# Substitutions in a minibinder against a bacterial acetyltransferase

The target was the bacterial [ribosomal protein bS18]-alanine N-acetyltransferase.

Target sequence: MARLEQRCFPHDAWSEETFWAELAQRPRRSYWVAVDDARDGGEVVGYAGLDVAGDLADVMTVAVDPRRRGSGLGTRLLETMHGRAEGAGARAVLLEVRADNHGARSLYAGLGYQVVRVRPGYYRSTGSAPPVDALVMRKELVGP

Starting sequence of the 80-residue minibinder: MIKIFELRLTLKLKDKSKLKPAKKVRLLYQRVSEEIRNNDGEYDLDKFRRQFREIEDYMKENGISEDDGVSLSIELVDSN

Folding the sequences together gives this model.
């Protein structure tokens, strides 16, 4: 992936008008953290990121601490993201998942995602194991 | 108990001398997901913890706090 490089603005400092225009923009990207507050200070045990661009949303990441698998946290994070995407007017949500990640595939299928594209050998493997496909999965959202 | 929070950057800049560092906080916030995405979707909670700490450290080093009208706030998200 090409990292987006920040181009220099014509000046070292933004004008006040440009600064206020940027502040008024809604964040296109939203982030959530899941915190186990049973410990002093809390521990981050999951996170999620969503990018909404017009009619489509993209789950940039969803991660759960392996010690918390089976707790429903992945579903809670995804449902939170689906609500944000619907509220922002998106008609569909996309994500990518390893073809050999059967647990995640089952989770996504149960939440209404379907495979719409396969990227053969997208994930490299070590040793003699063959590369792993990426599945692009899509969920249709119910609009207002 | 596990709670889900939304990360939200709030900028209500009252002190214009903080304009340049506030701009960088915004840029760091915008890039959080790009670096996580480059790990090919693998679980990397430790990387997220480090990126979040980088934003907090930058705010502290530049004297940015809620008293200046700039904050990285956490909002409780109802689970439904």
């Amino acid at each position: 992936m090409a990292r987006l490089e920040q181009r220099c603005f014509p000046h070292d400092a933004w004008s006040e008008e440009t600064f206020w225009a940027e502040l008024a923009q809604r964040p296109r990207r939203s982030y959530w953290v899941a915190v186990d507050d049973a410990r002093d200070g809390g521990e981050v045990v999951g996170y999620a990121g969503l990018d909404v661009a017009g009619d489509l949303a993209d789950v940039m990441t969803v991660a759960v601490d392996p010690r918390r698998r089976g707790s429903g946290l992945g579903t809670r994070l995804l449902e939170t993201m689906h609500g944000r995407a619907e509220g922002a007017g998106a008609r569909a949500v996309l994500l990518e998942v390893r073809a050999d990640n059967h647990g995640a595939r089952s989770l996504y299928a149960g939440l209404g995602y379907q495979v719409v594209r396969v990227r053969p050998g997208y994930y490299r493997s070590t040793g003699s194991a063959p590369p792993v496909d990426a599945l692009v999965m899509r969920k249709e959202l119910v609009g207002p | 108990m596990i709670k889900i929070f939304e990360l939200r950057l709030t900028l209500k800049l009252k002190d214009k001398s903080k304009l340049k560092p506030a701009k960088k906080v915004r840029l760091l916030y915008q890039r959080v997901s790009e670096e996580i995405r480059n790990n090919d979707g693998e679980y990397d909670l430790d990387k997220f913890r480090r990126q979040f700490r980088e934003i907090e450290d930058y705010m502290k080093e530049n004297g940015i706090s809620e008293d200046d009208g700039v904050s990285l706030s956490i909002e409780l998200v109802d689970s439904n």

All structures and outcomes below are predictions from a structural model, plausible but unconfirmed by experiment.

## The binder's first helix

Round 1 introduced L19R into the starting design, which served as the reference until a variant bettered it. The substitution was predicted to be tolerated. Leucine had rested against target F19, whereas arginine lay against target W20. Arginine's long side chain can cover an aromatic ring, which may have offset the loss of both the leucine contact and a salt bridge between binder K16 and target E16. The reference was retained.

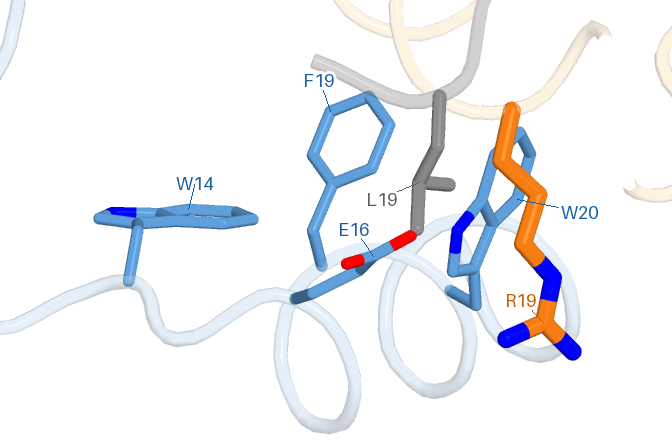
L19R, with the old side chain in gray, the new one in orange and target W14, E16, F19 and W20 in blue. Only one of the repeated predictions is pictured each time, with dashes for its possible hydrogen bonds; the text counts only contacts that most of the models share.

In round 2, R26Q left predicted affinity about the same and was not kept. The arginine had only grazed target E22, and glutamine found no lasting partner, so there was probably little to lose. The binder shifted, bringing its L19 against target E16 and its D78 into a salt bridge with target R76.

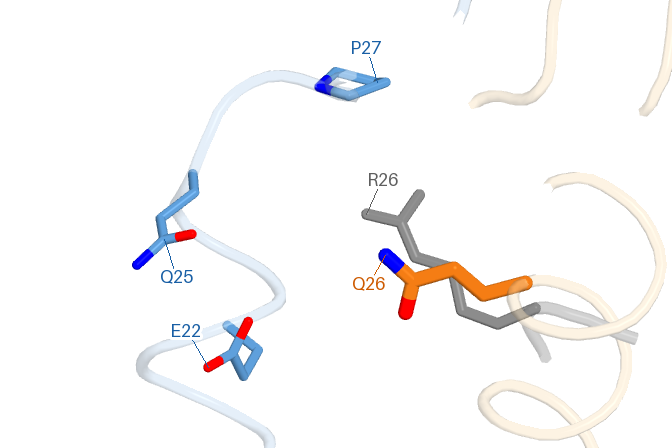
R26Q beside target E22, Q25 and P27.

Round 3 combined K23V/E34Q, with no appreciable effect on predicted binding. As the binder moved, position 23 exchanged target F9 and W14 for target F19 and L23, suitable nonpolar partners for valine. Neutral glutamine gave up the salt bridge from binder E34 to target R29. The effects may have cancelled or may both have been small, and neither substitution was adopted.

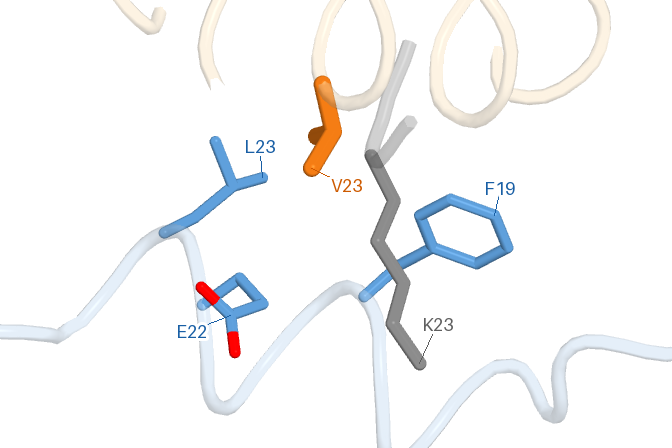
K23V near target F19, E22 and L23, with the old binder superimposed on the new pose.

## The paired strand and the surfaces around it

I2V/F5D, in round 4, was predicted to be tolerated. Valine kept isoleucine's contacts with target A34, D36 and V45 but no longer reached L73. Aspartate lost the ring's contact with target V35, yet the main-chain hydrogen bond to target V33 survived, as strand pairing requires no particular side chain. The binder also shifted, losing some packing against target Y31 and gaining contacts with target W20 and R98. The reference did not change.

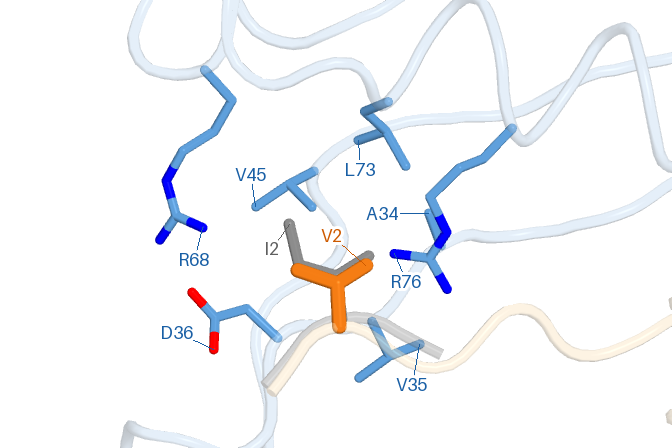
I2V among target A34, D36, V45, L73 and R76.

Round 5 tested D44Q, which was expected to bind about as well as the reference and was set aside. Neither side chain engaged the target persistently from this binder loop. A shift in position added the same contacts of binder L19 and D78 seen in round 2, again without evident benefit.

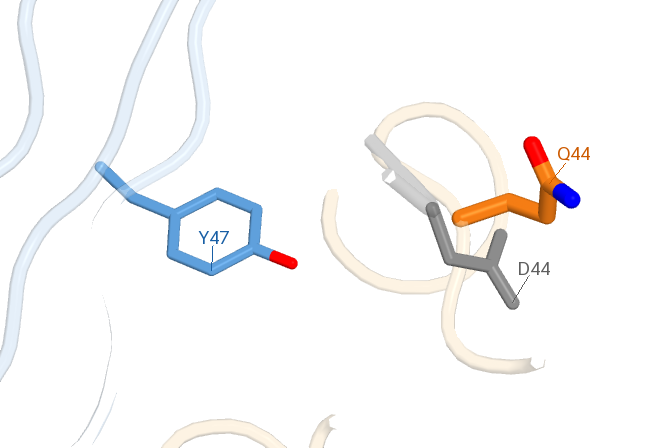
D44Q shown with target Y47.

In round 6, F5D/I36V was predicted to impair binding and was rejected. Binder F5 had leaned on target V35, and binder I36 on target Y47 and T61. The variant could not be placed reliably on the target, so its contacts were unknown. Since F5D had been tolerated alongside I2V, reducing nonpolar surface on the strand and helix together may have been too costly, but neither substitution could be blamed alone.

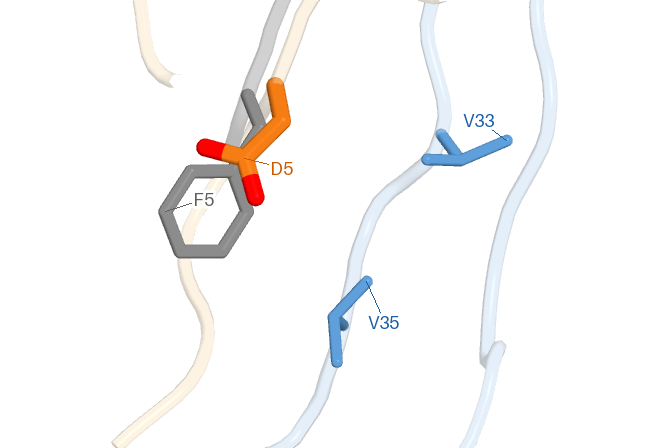
F5D beside target V33 and V35.

Predicted affinity held steady with F5G/L45F in round 7. Glycine preserved the backbone hydrogen bond to target V33 while giving up the side-chain contact with target V35. Phenylalanine at binder position 45 retained leucine's partners, target V44, V45 and G46, and extended to Y47 and D65. That broader contact may have compensated for the missing ring. The pair was not carried forward.

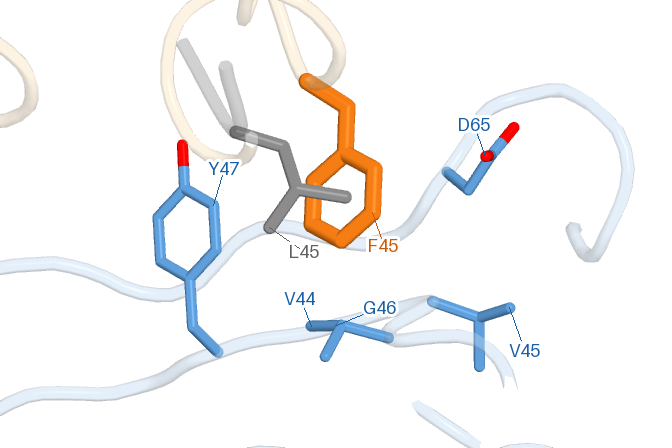
L45F with target V44, V45, G46, Y47 and D65.

Round 8 made I36A alone, a substitution predicted to be tolerated. Alanine lost the contacts with target Y47 and T61, while binder D78 paired with target R76. The larger side chain thus seemed dispensable when binder F5 was present, suggesting that the damage in round 6 arose from the combination. The starting design remained the reference.

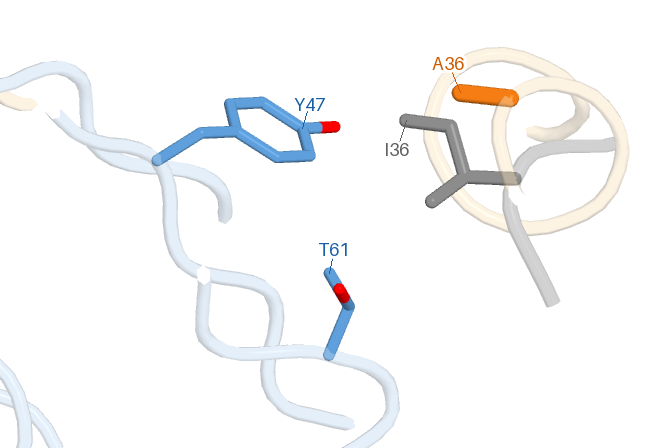
I36A beside target Y47 and T61.

M1K, in round 9, made no real difference to predicted binding and was dropped. Although the binder shifted and its D78 again met target R76, lysine formed the same main-chain hydrogen bond to target D37 as methionine had. An interaction made through the backbone would plausibly accept either residue.

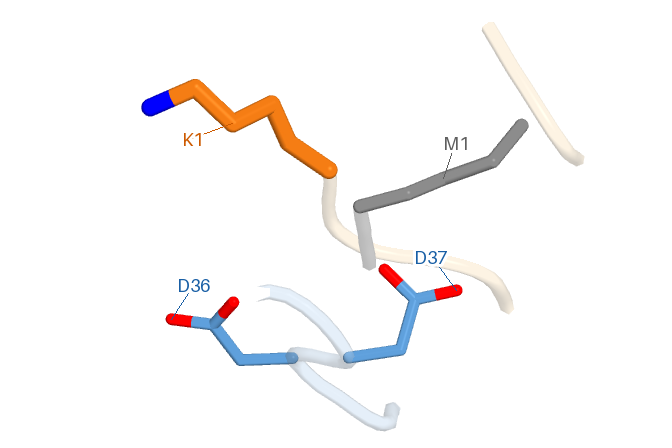
M1K next to target D36 and D37.

Round 10 introduced I4Q, which was predicted to destabilize the complex. Isoleucine had nestled among target W32, A34, R76 and L77, where a strand meets a helix, and no dependable arrangement emerged for the glutamine variant. Burying an amide in such largely nonpolar surroundings probably left its hydrogen-bonding groups unsatisfied. The binder kept I4.

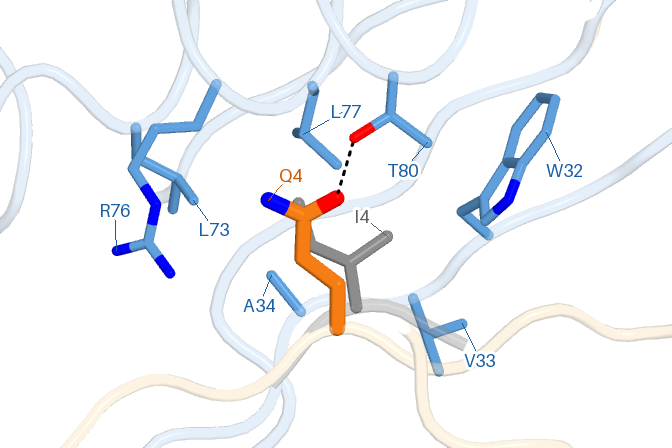
I4Q among target W32, A34, L73, R76, L77 and T80.

## Around target Y31 and the G41–V44 segment

In round 11, L11V/S33N was predicted to be neutral, and the reference stood. Valine still touched target L23, as leucine had. Asparagine stayed against target Y31 but lacked serine's hydrogen bond to it, which suggested that this bond contributed little.

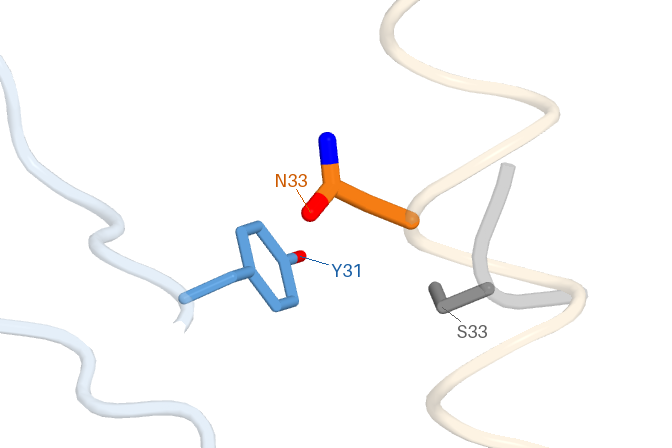
S33N beside target Y31, with the old binder overlaid on the new pose.

Round 12 examined L45F by itself, and predicted affinity was essentially unchanged. The ring now met target V35 and V44, in place of leucine's contacts with target V44, V45 and G46. Its partners differed from those in round 7, so it seemed to have no single preferred pocket. Leucine was retained.

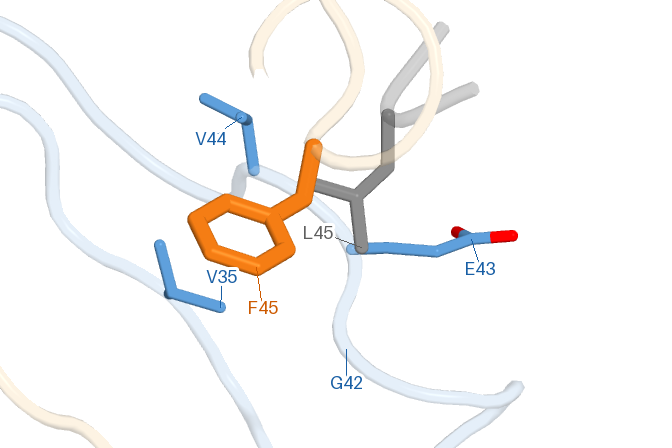
L45F near target V35, G42, E43 and V44, with the old binder superimposed on the new pose.

With S33L in round 13, predicted affinity increased. Leucine lay against target Y31 without serine's hydrogen bond. The binder shifted, its Y29 left target Y31, and its D78 paired with target R76, although that bridge had also appeared in neutral variants. A likelier explanation was that leucine's hydrocarbon surface suited the aromatic ring better than polar serine or asparagine did. The S33L variant became the reference.

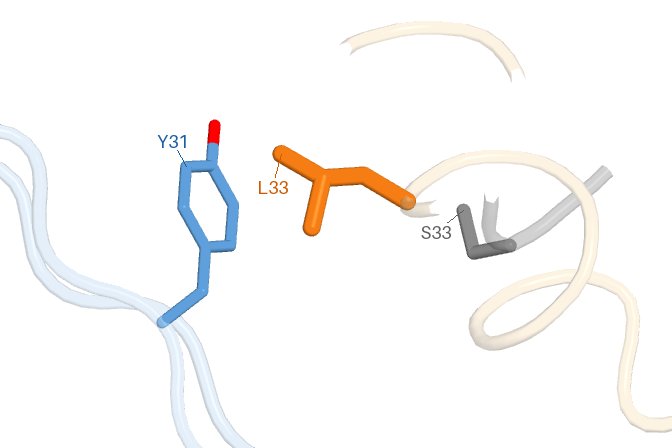
S33L beside target Y31, with the old binder overlaid on the new pose.

Round 14 added D44S, which was predicted to be advantageous. In this reference, aspartate had brushed target G41, G42 and E43, whereas serine lightly touched just the glycines. The binder moved, bringing its L45 against target G42 and its Y29 back to target Y31. Removing a negative charge near target E43 may have helped. D44Q had also removed that charge without benefit, so serine's small size or the S33L background probably mattered. S33L/D44S was carried forward.

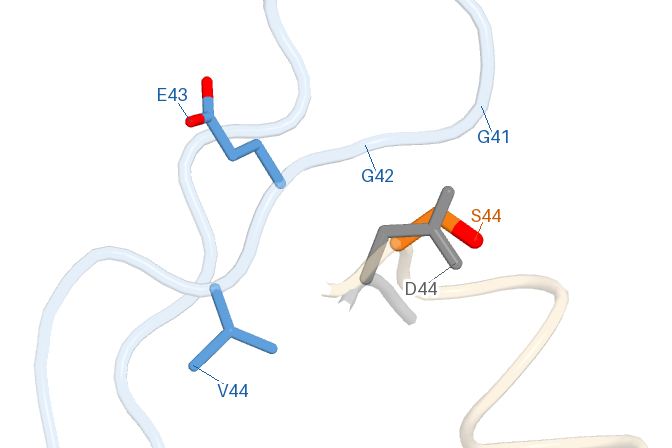
D44S alongside target G41, G42, E43 and V44.

## The strand and the flanking helices

I2N/Y29F, in round 15, was expected to be neither a stronger nor a weaker binder and was not adopted. Asparagine kept the backbone hydrogen bond to target R76 but lost isoleucine's contacts with target D36, V45 and L73. Phenylalanine met target Y31 as tyrosine had. Elsewhere, binder M1 lost its hydrogen bond to target D37, and binder N80 gained one to target R76. Position 2 appeared more accepting of an amide than position 4.

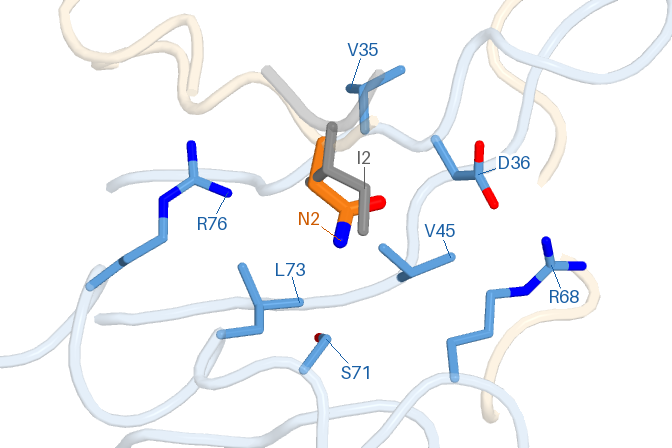
I2N among target D36, V45, L73 and R76.

Round 16 combined F5Y/F48L and was predicted to improve binding greatly. Tyrosine preserved both the backbone bond to target V33 and the ring contact with target V35. Binder F48 had no stable target contact in this reference, and leucine only just reached target V33. Elsewhere, binder R26 met target W14, while binder D46 settled against target G41 and formed a main-chain hydrogen bond with it. The smaller leucine may have let the second helix seat more closely, but the local contacts did not explain so large a gain, and neither substitution was tested alone. Both entered the reference.

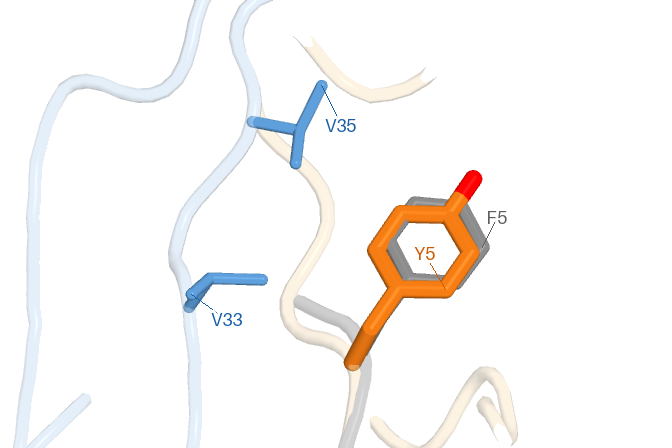
F5Y beside target V33 and V35.

In round 17, K16R was predicted to be tolerated but brought no gain. Lysine and arginine both lay against target W20, consistent with either long, positive side chain suiting an indole ring. Binder L13 gained a contact with target L23, while binder R26 lost its contact with target W14. The reference was kept.

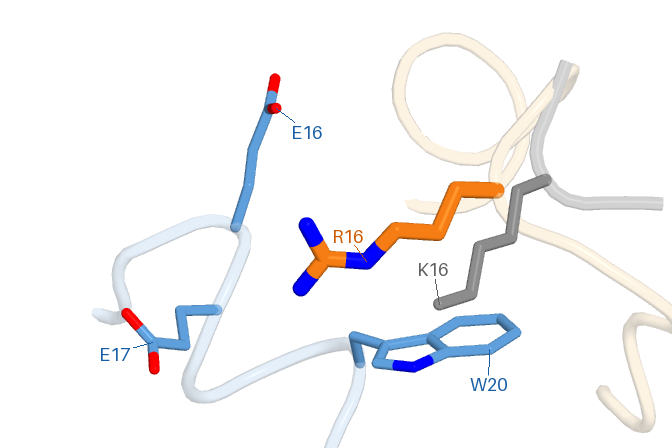
K16R near target E16, E17 and W20.

## The interface as a whole

The best design was the round 16 variant, F5Y/S33L/D44S/F48L, which was expected to be a far stronger binder than the starting design and had a confidently modelled interface.

Its sequence was: MIKIYELRLTLKLKDKSKLKPAKKVRLLYQRVLEEIRNNDGEYSLDKLRRQFREIEDYMKENGISEDDGVSLSIELVDSN

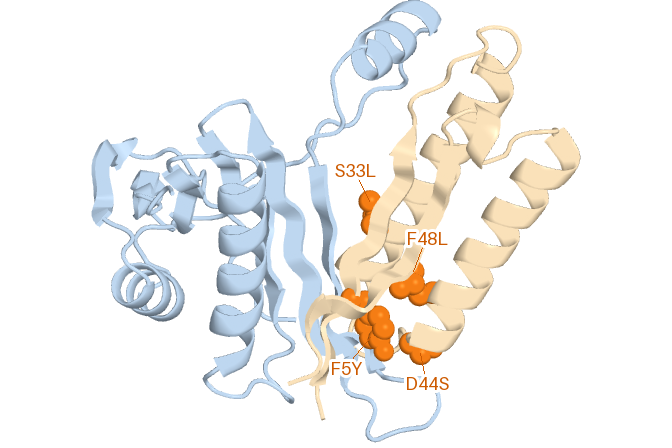
The whole final complex, with the target in pale blue, the binder in pale orange and side chains that differ from the start as orange spheres.

The predictions favored a binder whose first strand paired with the target, with the backbone at positions 1, 3, 5 and 7 bonded to target D37, V35, V33 and Y31. Along that strand, the clearest side-chain preference was for a hydrophobic residue such as isoleucine at position 4, facing target W32, A34 and L77. Positions 1 and 2 were more forgiving. Binder K3, E6 and D78 formed salt bridges with target D37, R84 and R76, although these binder residues were never varied.

Beyond the strand, the predictions favored nonpolar leucine at binder position 33 against target Y31, small, neutral serine at 44 beside target G41 and G42, and tyrosine at 5 together with leucine at 48. Binder positions 16, 19 and 23, near target F19 and W20, accepted alternatives that maintained contact with that aromatic patch. The changes to avoid, on this evidence, were a polar residue such as glutamine at position 4 and the pairing of aspartate at 5 with valine at 36.